# A helical minibinder at the tyrosine loops of a phosphatase

The most distinctive residue of this site was a tyrosine, the second of an adjacent pair in a loop of the target, a bilaterian low molecular weight phosphotyrosine protein phosphatase. The starting design, a 63-residue minibinder, gathered side chains from its first and third helices around that ring.

Target sequence: MAAGEVKSVLFVCLGNICRSPIAEAVFRKLVTDEKVENKWRIDSAATSTYEIGNPPDYRGQTCMKKHGITMNHIARQVTKDDFQTFDYILCMDESNLRDLKRKSNQVKDCKAKIELLGAYDPQKQLIIEDPYYGNEKDFETVYEQCVRCCKAFLEKPH

Starting binder: QSLRELLIKDARRFLAQARRQGDRKMIAILSMYLRMLESGKATPREIEEIKQAMKAARRLLFQ

Structure prediction before any mutation:
């Protein structure tokens, strides 16, 4: 396999326990179902340090279990290396985007295309809201948005 | 875990971080919100205000 055939995507939110682990797990399932998992490097990370070392929020795990998707992740913060090695960094809301752009300006030769994941949503729901202080329905909404956005993202040429 | 319990947990951790950073304004604000939460008497409007404050504090204190 030629080196240019493997693409890389990093999903990012504030804490890396609610939204970005769901997006990561959804995308990993999609590429596995399409039998292209060996063509993708997939991870997720946080803009903040608050949740480093924690597994995904149990409410998100419960939501994903209902949809037959396992989550296996431990929260970490984005690093300078992430900006230099990932092709795409896809985040959840405007504050994530602002914080990522600020951090990327401190990095020489940023490779990554930094975008909102919601920009891929065919239903045009641009913002994937933080469900942390919300309820089960908020987590289900995040899941549904991630499915639509990840499908559309995967369908585009890479 | 209830919303109130989660907000109290966050407020306590954010307050500890604000003290480590010497952020006197944030210490005052978080102390006030923690007292409101611990009283059990915060109104729904006040809870919504506290939620927004905690989201902002998390971004500012844990960069």
């Amino acid at each position: 396999m030629a080196a240019g055939e493997v693409k890389s995507v990093l999903f990012v939110c504030l804490g890396n326990i609610c939204r970005s682990p769901i997006a990561e797990a959804v995308f990993r399932k999609l590429v596995t179902d399409e039998k292209v998992e060996n063509k993708w490097r997939i991870d997720s990370a946080a803009t903040s340090t608050y949740e480093i070392g924690n597994p995904p929020d149990y409410r998100g795990q419960t939501c994903m279990k209902k949809h037959g998707i396992t989550m296996n992740h431990i929260a970490r913060q984005v690093t300078k290396d992430d900006f230099q090695t990932f092709d795409y960094i896809l985040c959840m809301d405007e504050s994530n985007l602002r914080d990522l752009k600020r951090k990327s300006n401190q990095v020489k030769d940023c490779k990554a295309k930094i975008e909102l994941l919601g920009a891929y949503d065919p239903q045009k729901q641009l913002i994937i809201e933080d469900p942390y202080y919300g309820n089960e329905k908020d987590f289900e909404t995040v899941y549904e948005q991630c499915v639509r956005c990840c499908k559309a993202f995967l369908e585009k040429p890479h | 875990q209830s919303l109130r319990e989660l907000l109290i947990k966050d407020a306590r951790r954010f307050l500890a971080q604000a003290r480590r950073q010497g952020d006197r304004k944030m210490i005052a604000i978080l102390s006030m919100y923690l007292r409101m939460l611990e009283s059990g008497k915060a109104t729904p409007r006040e809870i919504e205000e506290i939620k927004q404050a905690m989201k902002a504090a998390r971004r500012l204190l844990f960069q």

The tyrosine was the target's Y133. Its neighbor Y132, together with Y50 and L14 from other loops, extended the surface, while the target's R102 and K103 lay near the binder's tail. All structures and outcomes here came from computation, not from an assay.

Each variant was made from, and compared with, the best design so far, called the working design. Swaps always refer to the binder.

## Helix 3 and the tyrosine loops

In a word, the prediction for M32I, R58I and Q63D was better. On helix 3, R58 had lain against the target's L14, Y50 and Y132 and formed a salt bridge with its D130; isoleucine kept only L14 and Y50, both suited to a nonpolar partner. At the tail, D63 retained the backbone hydrogen bonds and added salt bridges to the target's R102 and K103, a plausible source of the gain. Position 32, on helix 2, made no lasting contact. This variant became the working design.

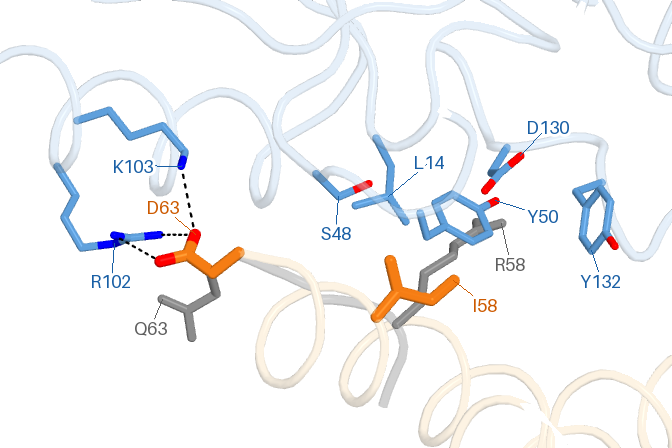
Q63D and R58I near the target's L14, Y50, R102 and K103, with old side chains gray, new ones orange and target residues blue. In every panel, a dashed line is a polar contact in that particular model; the text goes by what most predictions agree on, which may be fewer bonds.

Model output for L3G, D10N and I58P was severely impaired binding, with no reliable placement of the binder. On helix 1, L3 and D10 had both met the target's Y133, the aspartate through a hydrogen bond. Glycine and proline also tend to destabilize helices, so the fold itself may have suffered.

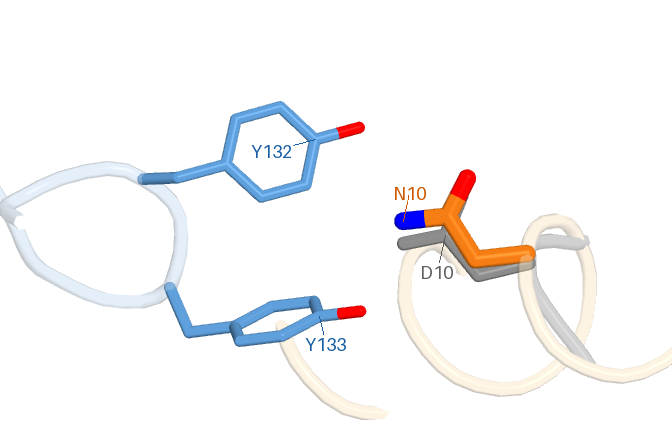
D10N, laid onto the earlier design's pose, beside the target's Y132 and Y133.

The predicted binding call for L7A, K51R and K55R was a large loss. On helix 1, alanine gave up the contact L7 had made with the target's Y133, and L3 and L6 also left that ring as the binder shifted. On helix 3, R51 gained a hydrogen bond to Y133, and R55 formed salt bridges with the target's E51 and D130. The new polar contacts apparently could not replace the nonpolar cover.

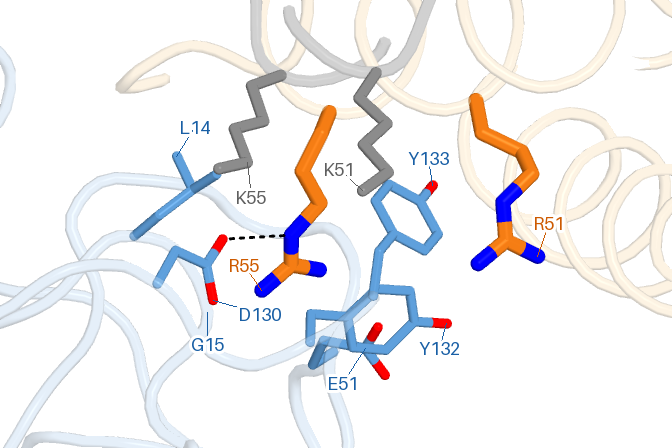
K55R and K51R near the target's E51, D130, Y132 and Y133.

Summed up briefly, D10M, M54F and F62L were predicted to be far worse, and no dependable complex emerged. D10 and M54 had flanked the target's Y133, while F62, in the tail, had rested on its Y50. Losing a hydrogen-bonding group, crowding Y133 or removing an aromatic ring could each have contributed.

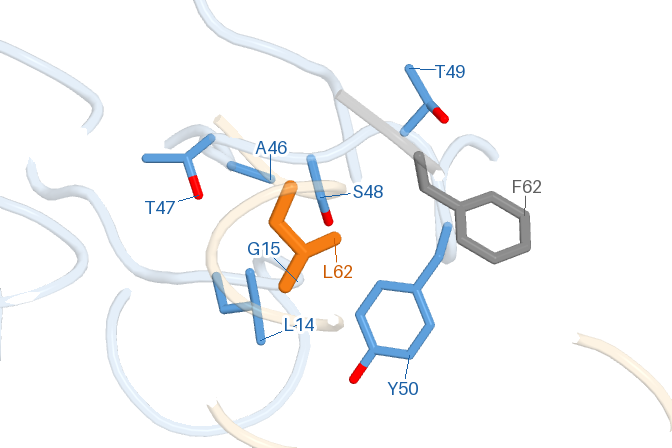
F62L, laid onto the earlier design's pose, near the target's S48, T49 and Y50.

For R45E and I58R, the model indicated impaired binding. R58 recovered its contact with the target's Y132 and its salt bridge to D130, while position 45, early in helix 3, stayed clear of the target. The richer contacts did not explain the decline, though partly burying a charge may have carried a cost.

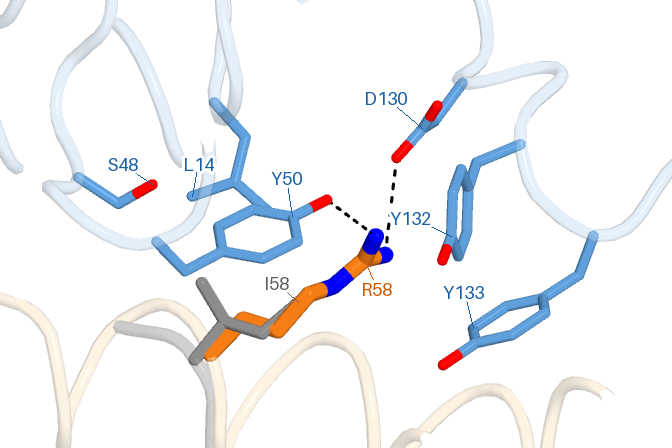
I58R among the target's L14, Y50, D130 and Y132.

The computed verdict on K51L and F62G was a large loss, with the binder's position left uncertain. K51 had lain along the target's Y133. F62 had covered the target's Y50 and hydrogen-bonded through its backbone to T49; glycine removed the ring and probably loosened that backbone.

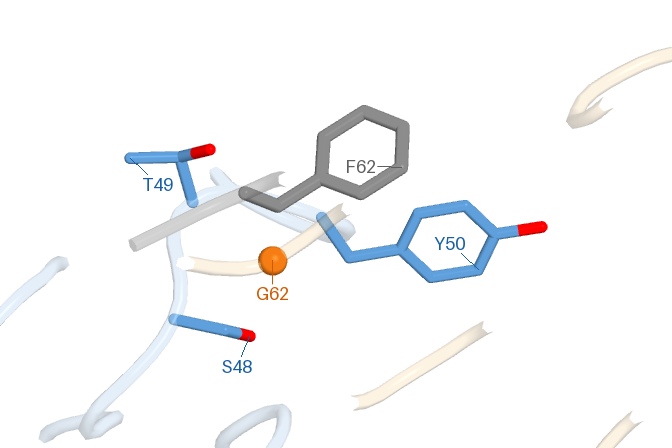
F62G beside the target's S48, T49 and Y50.

For A53F, A56V and L60I, the one-word prediction was better. None of these helix 3 positions touched the target consistently, before or after. Elsewhere, the binder's D10 gained a hydrogen bond to the target's Y132. The larger or branched side chains may have adjusted the binder's own packing, but the contacts gave no clear cause. All three swaps entered the working design.

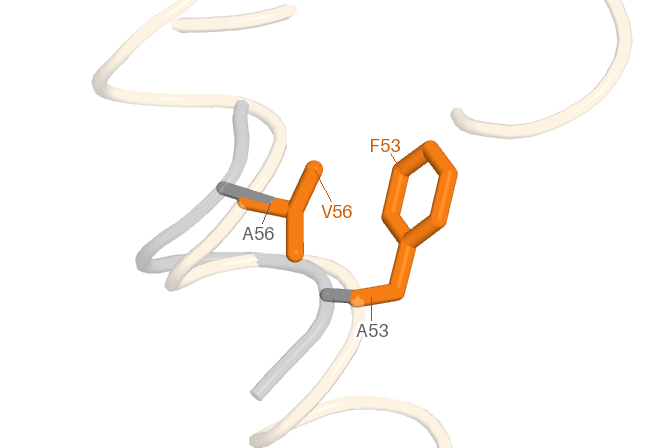
A53F and A56V, with no target residue close enough to be drawn.

The model returned weaker binding for Q52E and I58R. Position 52, on helix 3, stayed out of the interface. R58 again reached the target's Y132 in addition to L14 and Y50, but this time lacked the D130 salt bridge, which may have left its charge poorly compensated.

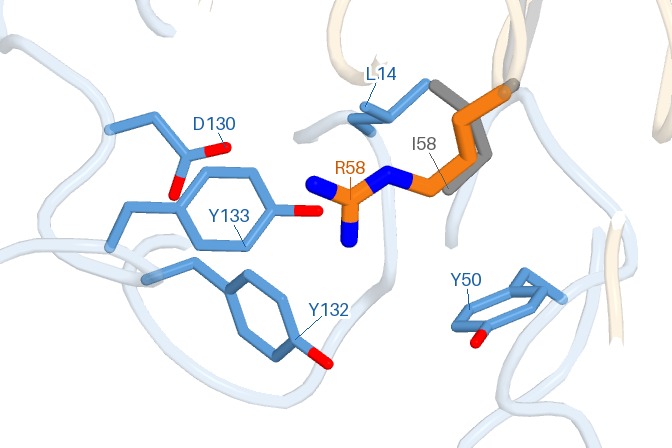
I58R near the target's L14, Y50, D130 and Y132.

## The tail and the charged rim

The binding call for L7M, D10G and D63L was a large predicted loss. M7 still met the target's Y133, but glycine erased the hydrogen bonds from D10 to the target's Y50, Y132 and Y133. L63 settled against the target's T47 and D99, forfeiting the salt bridges to R102 and K103. Two polar anchors thus went at once, and their costs could not be separated.

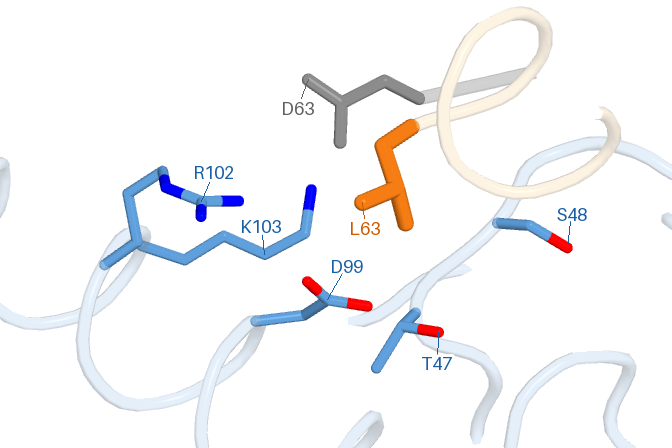
D63L near the target's T47, D99, R102 and K103.

Put in a word, Q21E, I58R and D63Q were predicted to be worse. Position 21, on helix 1, remained away from the target, and R58 added a hydrogen bond to the target's Y133. Neutral Q63 only grazed the target's R102 and K103, where aspartate had formed salt bridges, suggesting that this patch preferred a negative charge.

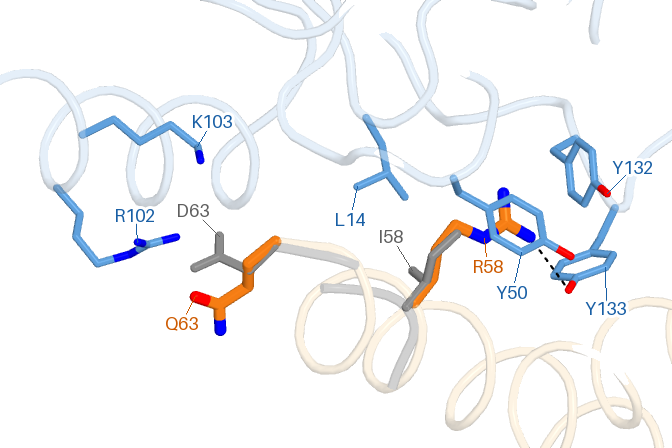
D63Q and I58R with the target's Y50, R102, K103 and Y133.

Modelled binding for Q17E, P44E and R59E was impaired. Positions 17 and 44, on helices 1 and 3, had no regular partner in the target. The binder's R59, late in helix 3, had paired with the target's D99 despite the nearby positive R98; glutamate offered only a hydrogen bond to the target's S95. The binder's D63 also came close to D99, so repulsion among acids may have contributed.

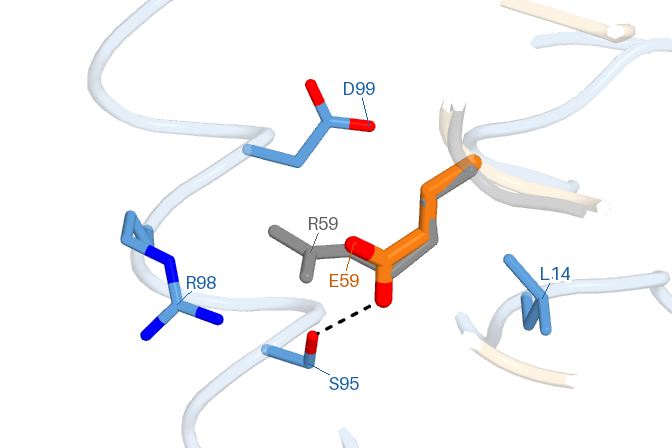
R59E near the target's S95, R98 and D99.

The call on L6A, M54W and F62M was a large loss in predicted binding. On helix 1, L6 had spanned the target's Y132 and Y133, whereas alanine merely brushed Y133, and the binder's D10 also lost Y132. W54 and M62 kept their predecessors' partners, though perhaps with a poorer fit. Thinner cover over the tyrosine pair was the most visible change.

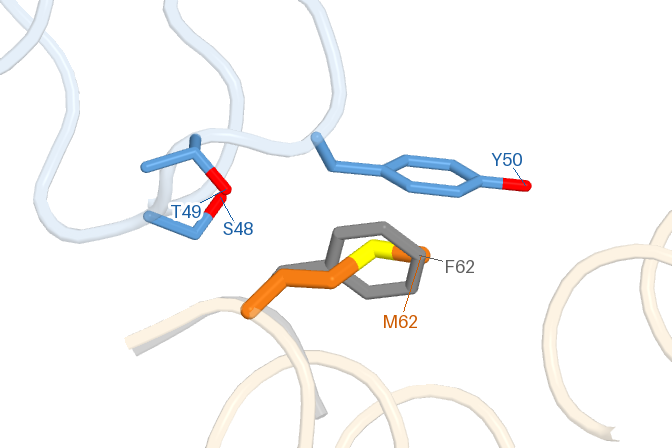
F62M beside the target's S48, T49 and Y50.

In short, L7Q, R13M and I58F were predicted to be far worse. Q7 put a polar amide against the target's Y133, and M13, on helix 1, lost arginine's hydrogen bond to the backbone of the target's Y50. The bulkier F58 reached the target's S48 as well as L14 and Y50. It may have displaced the tail, since D63 lost its backbone hydrogen bonds.

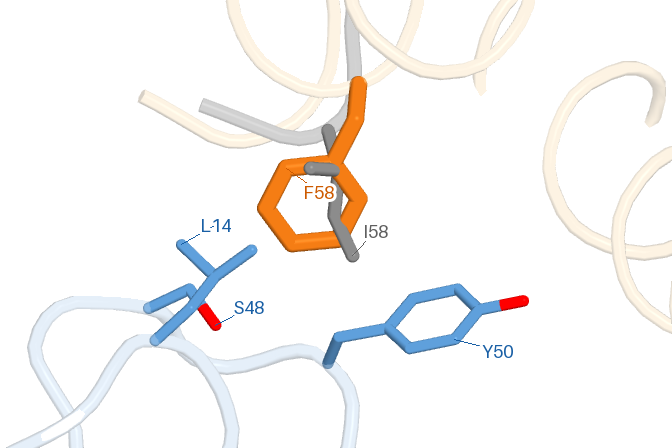
I58F against the target's L14, S48 and Y50.

Model output for I29T, F62Y and D63Q showed reduced binding. Position 29, on helix 2, lay outside the interface, and Y62 preserved phenylalanine's contacts with the target's T49 and Y50. Q63 kept a backbone hydrogen bond to the target's Q77 but lost the salt bridges, again pointing to the value of the terminal acid.

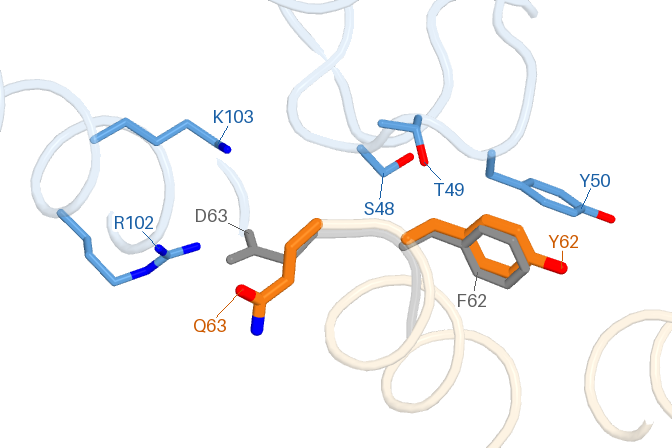
D63Q and F62Y near the target's T49, Y50, R102 and K103.

The predicted result of R59L and F62P was a large loss, and the binder found no convincing position. Leucine could not reproduce arginine's salt bridge with the target's D99. Proline lacked both the aromatic ring and a backbone NH, so it probably suited the target's T49 and Y50 poorly.

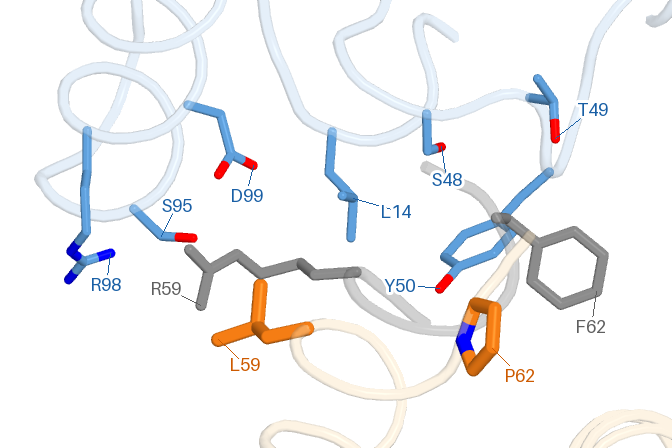
R59L and F62P near the target's T49, Y50 and D99.

## Helix 1 and the contacts facing it

Reduced to a phrase, the prediction for L6I, R59Q and F62L was far worse, with no trustworthy arrangement of the chains. The swaps altered the residues that had met the target's tyrosine pair, D99 and Y50, respectively. F62L had now twice accompanied such a result, though never on its own.

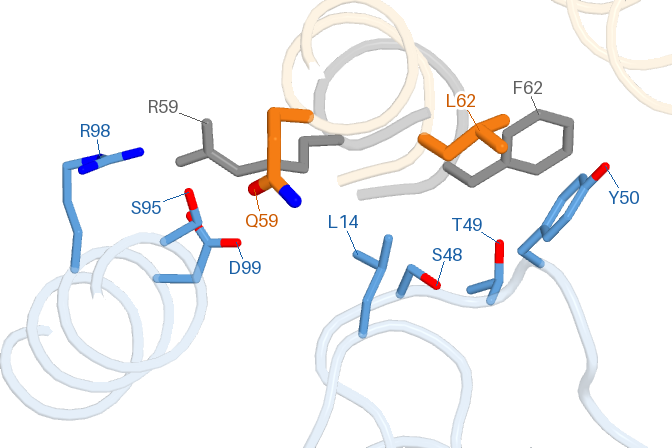
F62L and R59Q near the target's T49, Y50, S95 and D99.

For L3I and F14V, the model indicated improved binding. Both helix 1 positions kept their partners, I3 on the target's Y133 and the smaller V14 on its Y50. The binder's D10 moved from Y132 toward Y133, and K51 gained a hydrogen bond to the Y133 backbone, suggesting a closer fit around that residue. Both swaps were carried into the working design.

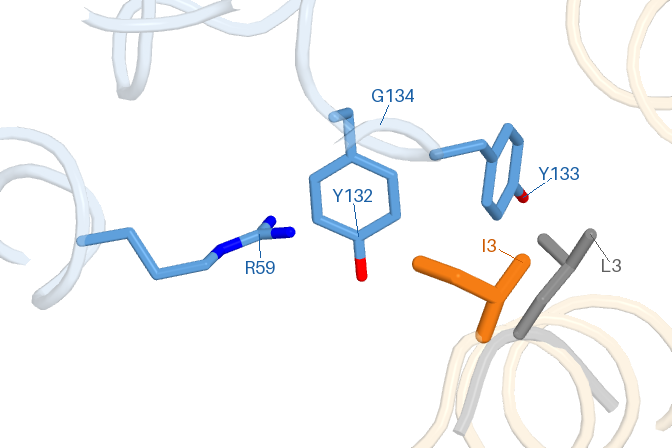
L3I near the target's Y132, Y133 and G134.

The computed binding call for L7M, K55R and R59G was essentially no change, and the working design stayed as it was. M7 maintained contact with the target's Y133. G59 surrendered the salt bridge to the target's D99, while R55 formed one with D130 and reached L14 and Y132. These effects may have offset each other; in this setting, at least, the binder's R59 was dispensable.

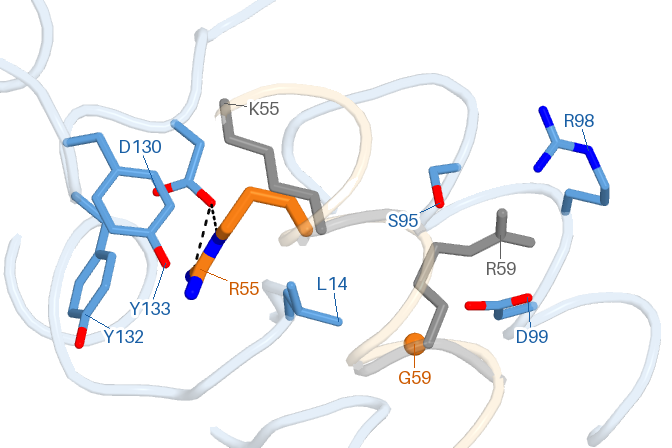
K55R and R59G near the target's L14, D99, D130 and Y132.

In a word, R13H, V14N and F62Y were predicted to be worse. All three positions faced the target's Y50. H13 lost the hydrogen bond to its backbone, and polar N14 scarcely reached it. Y62 stayed on the ring but kept only part of the backbone bonding to the target's T49. Together, the swaps seemed to loosen the hold on this loop.

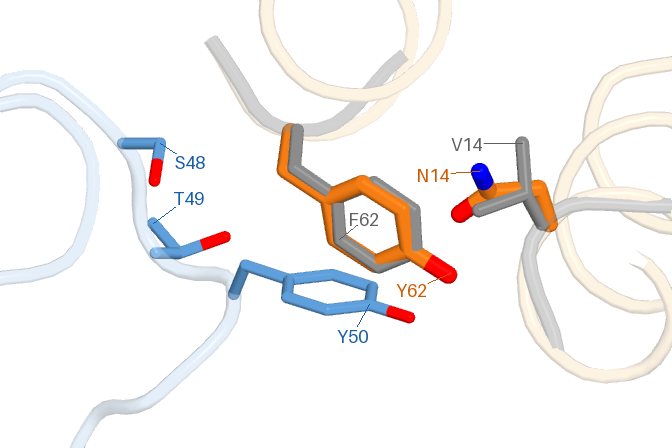
F62Y and V14N beside the target's S48, T49 and Y50.

## The interface as a whole

The best design carried L3I, F14V, M32I, A53F, A56V, R58I, L60I and Q63D. It was predicted to bind far better than the starting design, with a confidently modelled interface.

Final binder: QSIRELLIKDARRVLAQARRQGDRKMIAILSIYLRMLESGKATPREIEEIKQFMKVAIRILFD

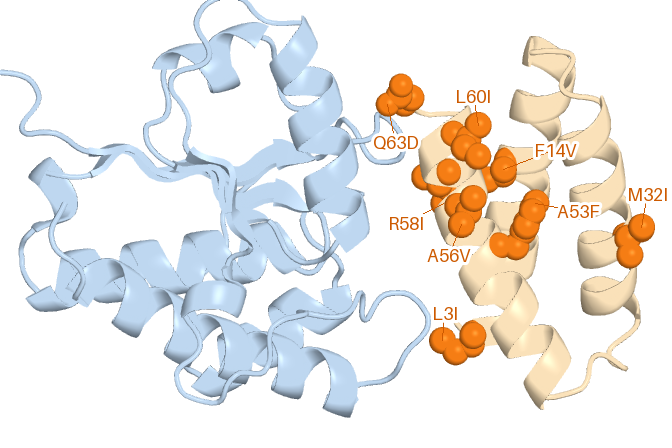
The final complex, with the target pale blue, the binder pale orange and side chains that differ from the start as orange spheres.

Because swaps always came in groups, the preferences at single positions remained inferences. Around the target's Y133, the predictions favored aliphatic side chains at binder positions 3, 6 and 7, with M54 and the long stems of K51 and K55 alongside, and aspartate at 10 to hydrogen-bond with the tyrosines. Around the target's Y50 and L14, they favored arginine at 13, valine at 14, isoleucine at 58 and phenylalanine at 62. They also favored aspartate at 63, opposite the target's R102 and K103. The binder's R59 paired with the target's D99 but appeared less essential.

The predictions argued against alanine at 6 or 7, large aromatics at 54 or 58, arginine at 58, an acid at 59, a neutral side chain at 63, and any of the replacements tried for D10 or F62. Overall, they favored close nonpolar cover of the target's tyrosines, held by hydrogen bonds and an acidic tail.